Side chain changes in a minibinder against a flavin reductase

The target is a flavin reductase family protein from Streptomycetaceae.

Target sequence: MTVGQTLERRAVEVDADRFREAMARLAAPVVVVTTRYGERDWGMTASAVMSVSLDPPLVTVGIARTAGCHRALTRAPEFVINVLGDRQQDLARRFAGRGVDRFAGGGTDALPGSGLPVVRGAGVVCRCERWDVVTVGDHDLLIGRPVAIELAETAGDPLLWYRRSFGRAAPAPM

Starting binder sequence: GMSNKEVVKAIAKKAIEESKSQKELKQKINKIYFEAVEKGLLPDFSHGEIDSNPPKLAKLLDEDDDSDLEAFKEKVKAAV

Predicted structure:
């Protein structure tokens, strides 16, 4: 079957493994989304993140409805998007792990007033008010309005997730 | 090839055999799981993926448990 024949065929529902492989080929940033809720710190690694609007400025992160942090992240009035650098893959693995204390390994600080956890050394730290939560399939889109942004002065290359592996990006050579 | 269920069982078995504490067992499950994800043997959690761990195993890994190591190993076996 040729490429044109494949695209002309409409599936009732595309194959799940084929969909996952397609999305694995879509390189994505790696963030840790953090909040404080119910007198606890919450955080999870995510890659379904994008800019949504310029006016007003809005960002979104996709959160599985089954994620352990789902209630905290969709209920807390604020959350932080921490865009990771290419030397932070161990932190990314920790905030995706189960049965470990994600915060005990260090690498986060609490903001003095709000207590919100932020990732030390992240290339971008974006403190957000929760703007909206939109259910789409088996995920919610958590939409945030940035209220404070910190950019690292000596940011390295970003951490990427591509073909089921952590990777790095650099600008193309001039 | 192995099904996702067979892969998860194999991960649990290897972690059980190699671990000398509850903490070590949980850490090994996470490590071997990520290795399997990187090899394409399991779906990953970062791109809209529904949690591929069996629900009982996921819950067991996330909760504090005061069982001794051998009792905890039996709970892990039962969860997969």
């Amino acid at each position: 079957m040729t490429v044109g024949q494949t695209l002309e065929r409409r599936a009732v529902e595309v194959d799940a493994d084929r969909f996952r492989e397609a999305m694995a080929r879509l390189a994505a940033p790696v963030v840790v989304v953090t909040t404080r809720y119910g007198e606890r710190d919450w955080g999870m690694t995510a890659s379904a993140v994008m800019s949504v609007s310029l006016d007003p400025p809005l960002v979104t992160v996709g959160i599985a409805r089954t994620a352990g942090c789902h209630r905290a992240l969709t209920r807390a009035p604020e959350f932080v998007i921490n865009v990771l650098g290419d030397r932070q893959q161990d932190l990314a693995r920790r905030f995706a792990g189960r049965g470990v204390d994600r915060f005990a390994g260090g690498g986060t600080d609490a903001l003095p007033g709000s207590g919100l956890p932020v990732v030390r050394g992240a290339g971008v730290v974006c403190r957000c008010e929760r703007w909206d939560v939109v259910t789409v399939g088996d995920h919610d889109l958590l939409i945030g309005r940035p209220v404070a942004i910190e950019l690292a002065e000596t940011a390295g290359d970003p951490l990427l997730w591509y073909r089921r592996s952590f990777g790095r990006a650099a600008p193309a050579p001039m | 090839g192995m099904s996702n269920k067979e892969v998860v069982k194999a991960i649990a078995k290897k972690a059980i055999e190699e671990s000398k504490s509850q903490k070590e067992l949980k850490q090994k499950i996470n490590k071997i799981y990520f290795e399997a994800v990187e090899k394409g043997l399991l779906p990953d959690f970062s791109h809209g993926e529904i949690d591929s761990n069996p629900p009982k195993l996921a819950k067991l890994l996330d909760e504090d448990d005061d069982s001794d190591l051998e009792a905890f190993k039996e709970k892990v076996k039962a969860a997969v």

The structures and binding outcomes described here are computational estimates, not measurements.

The first trial makes three substitutions in the binder: K26->E, F34->Y and D62->E. On helix 2, K26 rests against the target's G99, and F34 grazes its R93 and A96. On helix 3, D62 forms a salt bridge with target R98 and a hydrogen bond to the backbone of G99. The variant ranks far lower than the starting design, which remains the incumbent. It cannot be placed reliably on the target, so there are no contacts to show which change is responsible.

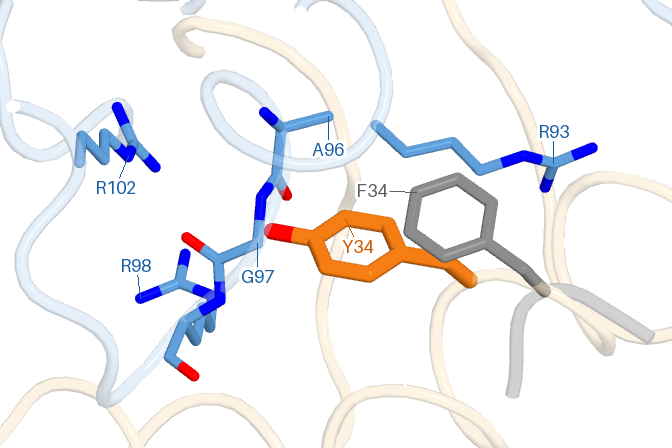
F34->Y overlaid on the earlier pose, with the old side chain in gray, the new one in orange and target residues R93, A96, G97, R98 and R102 in blue. Only one of the repeated predictions is pictured each time, with dashes for its possible hydrogen bonds; the discussion ignores those that don't recur across predictions.

Trial 2 combines N30->H, G48->A and I50->V. The binder's N30, on helix 2, lies against target G97 and hydrogen bonds to the backbone of R98. In the binder's loop, G48 brushes target H139, while I50 has no consistent partner. Predicted binding is much worse, and the binder's position becomes uncertain. Histidine may fit poorly against the target backbone, but its effect cannot be separated from the loop changes.

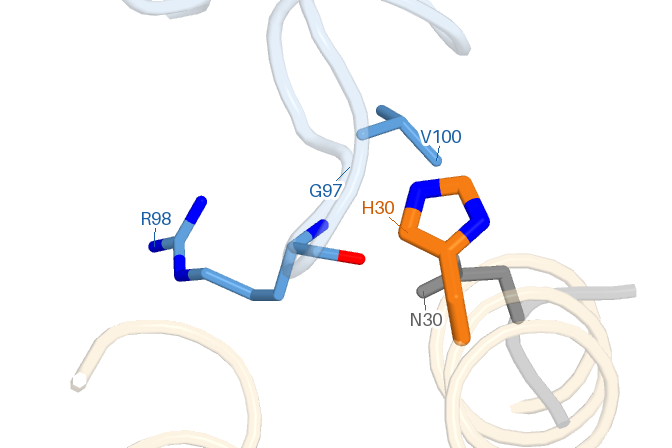
N30->H with target residues G97, R98 and V100.

Trial 3 tries N30->Y with S46->D and H47->F. Besides N30 and its hold on target G97 and R98, this involves two binder loop residues: S46, which hydrogen bonds to target S47 and W161, and H47, which leans on target M23. The modelled interaction gets far weaker. No dependable pose emerges, and either new ring or the added charge could be the cause.

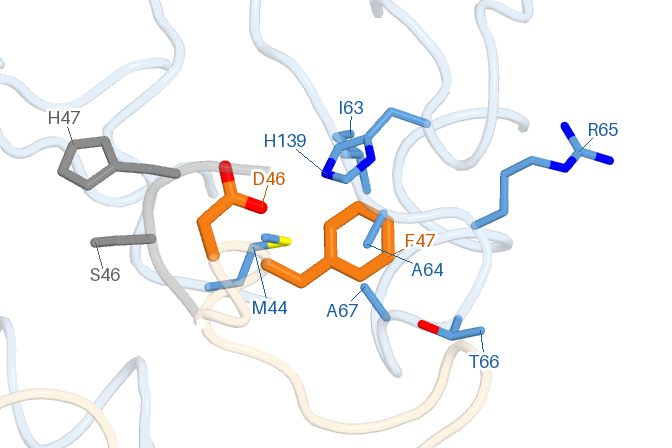
H47->F and S46->D overlaid on the earlier pose, with target residues including M44, A64, T66 and H139.

Trial 4 brings D51->S and N53->L in the loop and L61->F on helix 3. All three old residues sit near the target's R98: D51 forms a salt bridge with it, N53 skims it, and L61 lightly touches both it and G99. This design ranks higher and becomes the incumbent, carrying all three substitutions forward.

The binder's S51 only grazes target A96 and R98, but L53 and F61 now press against R98. Arginine has a hydrocarbon stem and a flat charged head, which plausibly suit a leucine and an aromatic ring. The pose also shifts. Binder D44 moves from target W161 to R164, and binder P43 leaves target R20. The binder's H47 reaches target H139, and its G48 makes a backbone hydrogen bond with target S47. No single substitution can take the credit.

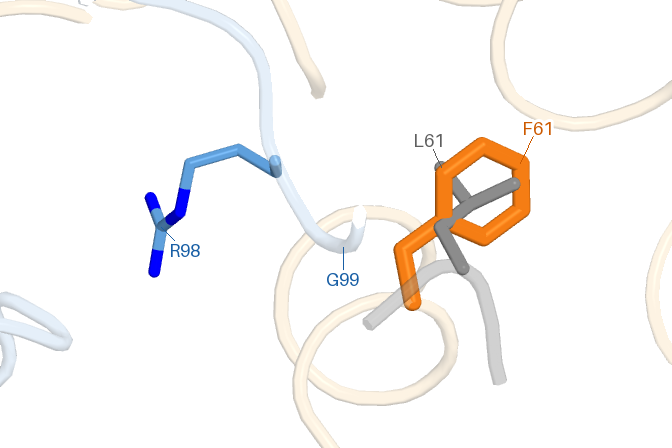
L61->F with target residues R98 and G99.

In trial 5 the only change is A58->D, at a helix 3 alanine that sits against target R98. The result is a far poorer predicted binder, with no trustworthy pose. An acid beside an arginine looks attractive, but a salt bridge needs room and suitable geometry. This spot probably calls for something small and nonpolar.

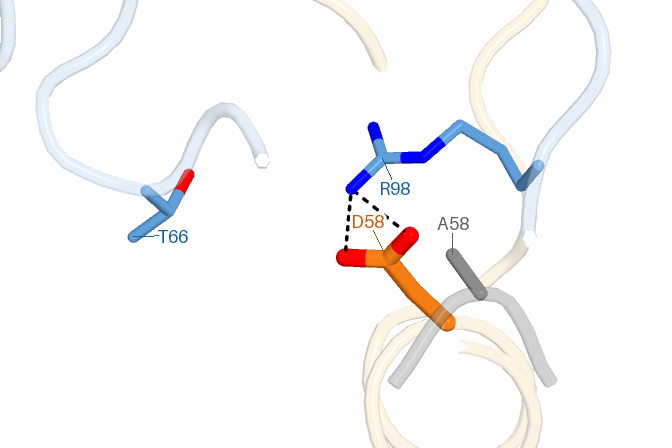
A58->D with target residues T66 and R98.

Trial 6 tests F34->M. In the incumbent's pose, this helix 2 phenylalanine lies against the target's R93, W161 and F166. The variant is predicted to bind better and takes over as incumbent. M34 keeps the contact with R93, while the binder's E38 and I50 both gain contact with target F166. A flexible methionine may let its neighbors settle in where a rigid ring holds them off.

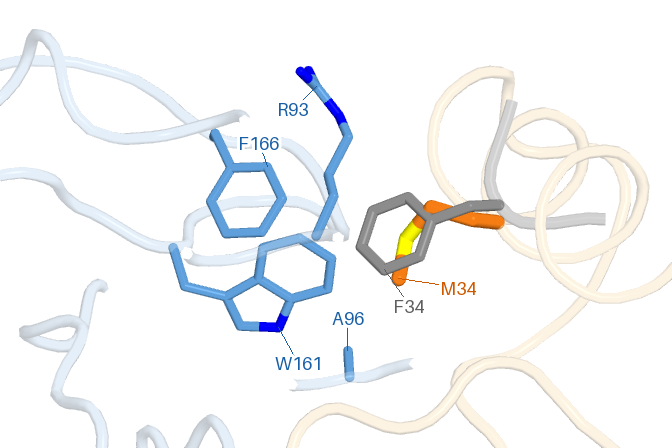
F34->M with target residues R93, A96, W161 and F166.

Trial 7 groups V37->Y, E38->W and D62->E. On helix 2, V37 just reaches target R164, and E38 forms a salt bridge with target R93 while touching F166. D62 still holds the target's R98 and G99. The design ranks far lower, and its placement is unreliable. Crowding by the large rings is a reasonable guess, as is disruption of the salt bridges.

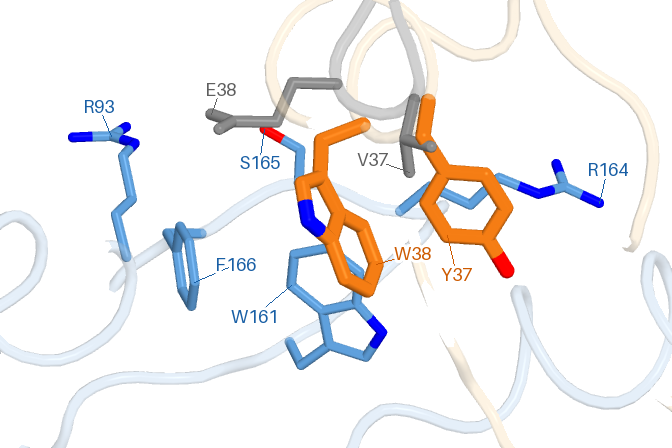
E38->W and V37->Y overlaid on the earlier pose, with target residues R93, W161, R164, S165 and F166.

Trial 8 makes N30->D alone, at the asparagine that touches target G97 and bonds to the R98 backbone. The modelled interaction becomes much weaker. D30 still meets G97, but the hydrogen bond is gone. Binder Q27 picks up target G99 and V100, while binder M34, E38 and A58 lose their packing against target R93, F166 and R98, respectively. Aspartate has nearly the shape of asparagine but lacks its hydrogen bond donor, which likely matters here.

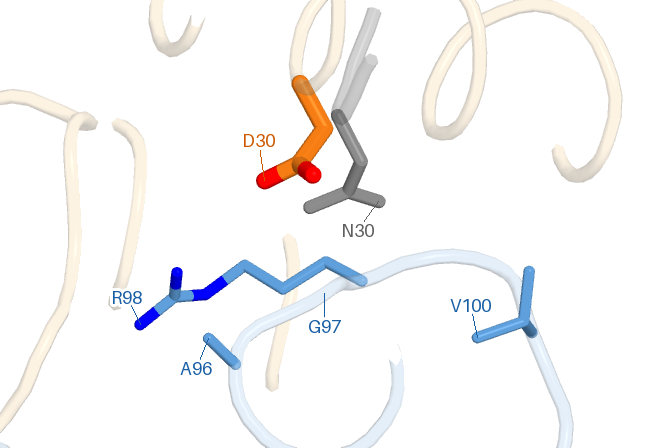
N30->D with target residues A96, G97, R98 and V100.

Trial 9 is H47->I. This loop histidine nestles against the target's F19, M23 and H139, and its backbone hydrogen bonds to H139. Predicted binding is far better, making this the new incumbent. I47 retains F19, M23 and the backbone bond, although it no longer lies against H139. Since no new partner appears, the gain probably reflects a better chemical match: phenylalanine and methionine offer a greasy surface, and isoleucine covers it without burying polar nitrogens.

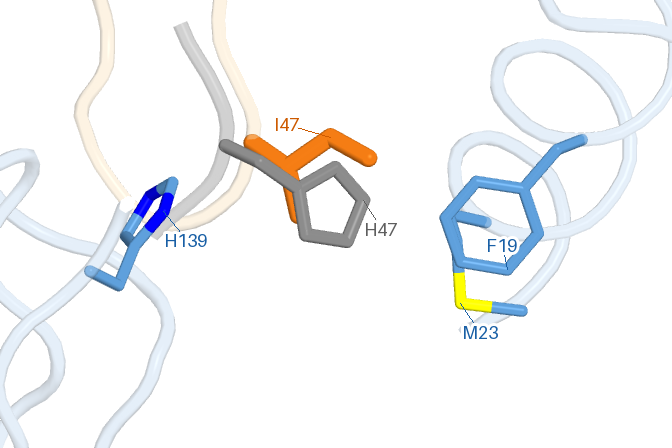
H47->I with target residues F19, M23 and H139.

Trial 10 joins E38->V, E49->Q and F61->Y. E38 pairs with target R93 and touches F166, the loop's E49 lies on target M44 and forms a salt bridge with R98, and F61 rests on that same arginine. The variant is a much poorer predicted binder and has no well-defined pose. Removing acids that each pair with an arginine is a plausible cause, though the tyrosine may contribute.

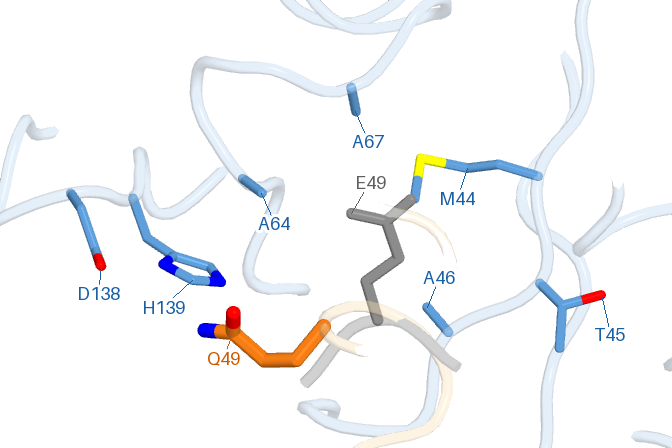
E49->Q with target residues including M44, T45, A46 and H139.

In trial 11, F61->M replaces the helix 3 ring that covers target R98. The ranking is essentially unchanged, and the incumbent keeps F61. Methionine lies against R98 too, suggesting that this contact needs nonpolar bulk but not necessarily an aromatic ring.

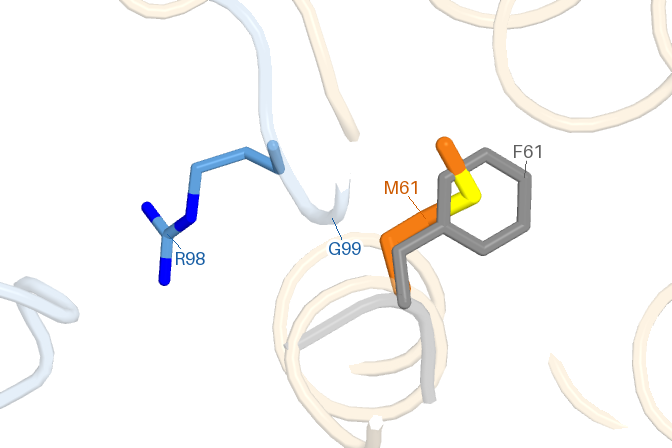
F61->M with target residues R98 and G99.

Trial 12 introduces D44->P in the loop, where the aspartate sits against target R164 and forms a salt bridge with it. This design ranks lower. Proline stays in contact with R164 and gains a backbone hydrogen bond to target R20, but that apparently does not repay the lost charge pair.

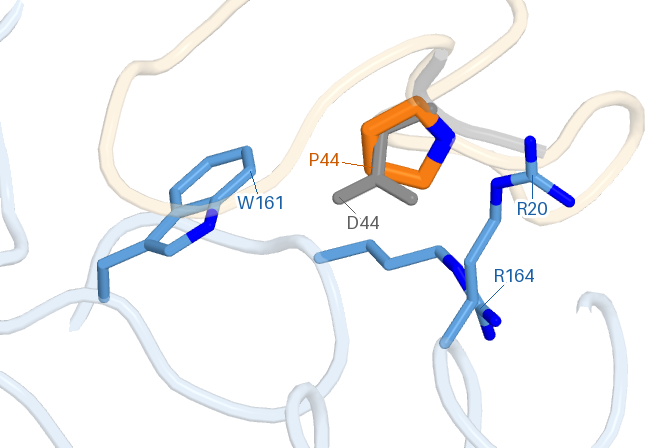
D44->P with target residues R20, W161 and R164.

Trial 13 makes I50->W. By now this loop isoleucine is surrounded by the target's V30, T45, S47, W161 and F166, and its backbone hydrogen bonds to that of T45. The variant is predicted to bind far worse. Tryptophan touches all the same residues, adds target A46 and A96 and hydrogen bonds to S47, while binder E38 reaches target W161. However, the backbone bond to T45 disappears. The large ring may lever the loop out of position, so touching more of the target need not mean fitting it better.

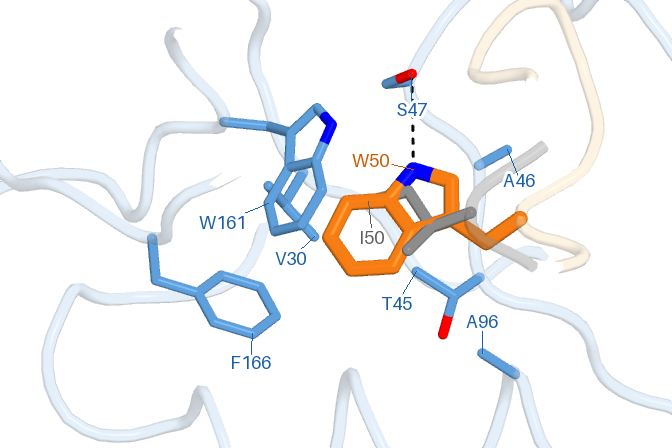
I50->W with target residues V30, T45, A46, S47, A96, W161 and F166.

Trial 14, E38->D, shortens the helix 2 acid that pairs with target R93 and touches F166. The modelled interaction weakens sharply. D38 keeps the salt bridge and gains a backbone hydrogen bond to target S165, but leaves F166. Elsewhere, binder D44 lets go of target R164, and binder D62 loses its bond to target G99. Reaching R93 with a shorter side chain may pull the binder away from other partners.

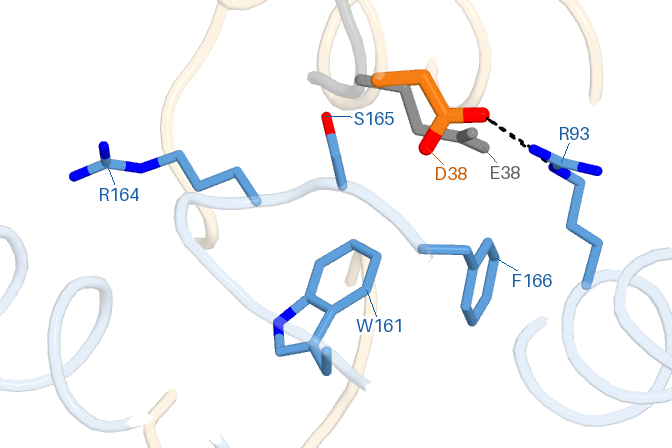
E38->D with target residues R93, W161, R164, S165 and F166.

Trial 15 tries N30->S, again at the asparagine beside target G97 and the R98 backbone. It ranks far below the incumbent. Serine preserves the hydrogen bond but gives up the contact with G97. Binder Q27 gains target G99 and V100, while binder A58 parts from R98 and binder D62 loses its bond to G99. Taken with N30->D, this suggests that the position needs both asparagine's reach and its donor group.

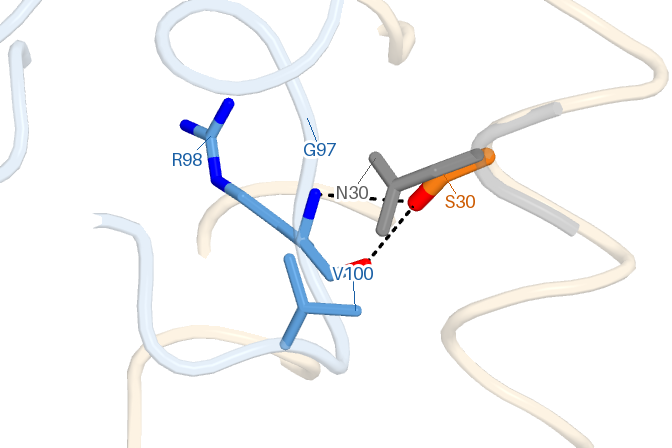
N30->S with target residues G97, R98 and V100.

Trial 16 is V37->E, at a helix 2 valine that now rests against target R164. Predicted binding gets much worse. E37 touches the target's W161 and R164 without forming a salt bridge, and binder D62 again loses its bond to target G99. The likely cost is an unpaired charge in a spot suited to a nonpolar group.

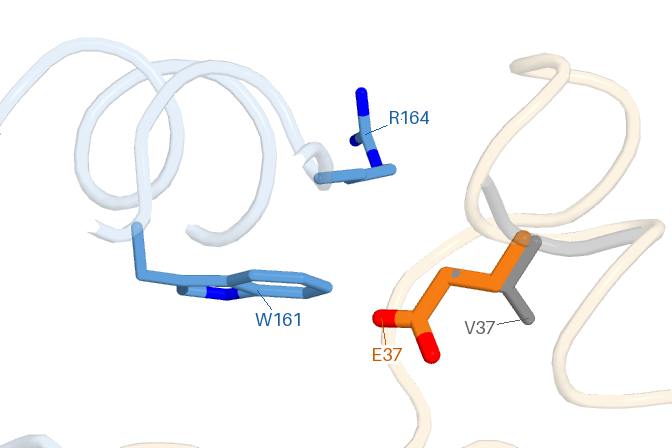
V37->E with target residues W161 and R164.

The best design overall is the one from trial 9, carrying D51->S, N53->L, L61->F, F34->M and H47->I. It ranks far higher than the start, and its interface is predicted with confidence.

Final binder sequence: GMSNKEVVKAIAKKAIEESKSQKELKQKINKIYMEAVEKGLLPDFSIGEISSLPPKLAKLFDEDDDSDLEAFKEKVKAAV

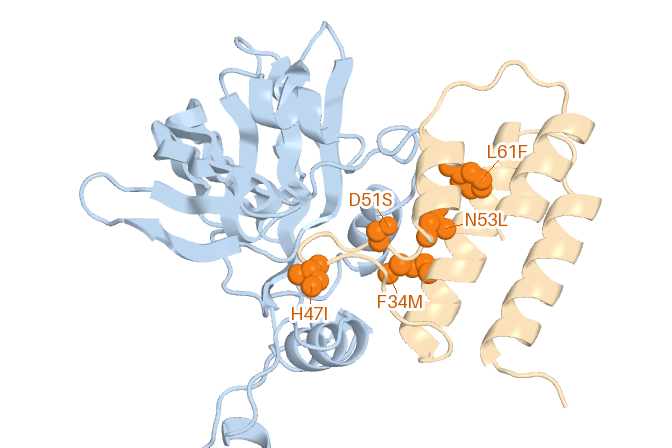
The whole final complex, with the target in pale blue, the binder in pale orange and the side chains that differ from the start as orange spheres.

Against this target, the predictions favor medium-sized nonpolar side chains on the hydrophobic surfaces. Binder I47 covers target F19 and M23, binder I50 fits among target V30, W161 and F166, and binder M34 meets target R93, W161 and F166 in the final model. The loop's backbone carries the interface too, with hydrogen bonds from binder positions 47, 48 and 50 to the target's H139, S47, A48 and T45.

They also favor giving the target's arginines both charge partners and nonpolar cover. Target R98 pairs with binder E49 and D62 and is flanked by binder L53, a small A58 and either phenylalanine or methionine at 61. Target R164 takes binder D44 and V37, and target R93 is better served by glutamate than aspartate at binder position 38. Asparagine remains the preferred residue at binder position 30. The changes to avoid, by these predictions, are new acids at 30, 37 or 58, shorter side chains at 30 or 38, proline in place of the acid at 44, and tryptophan at 50.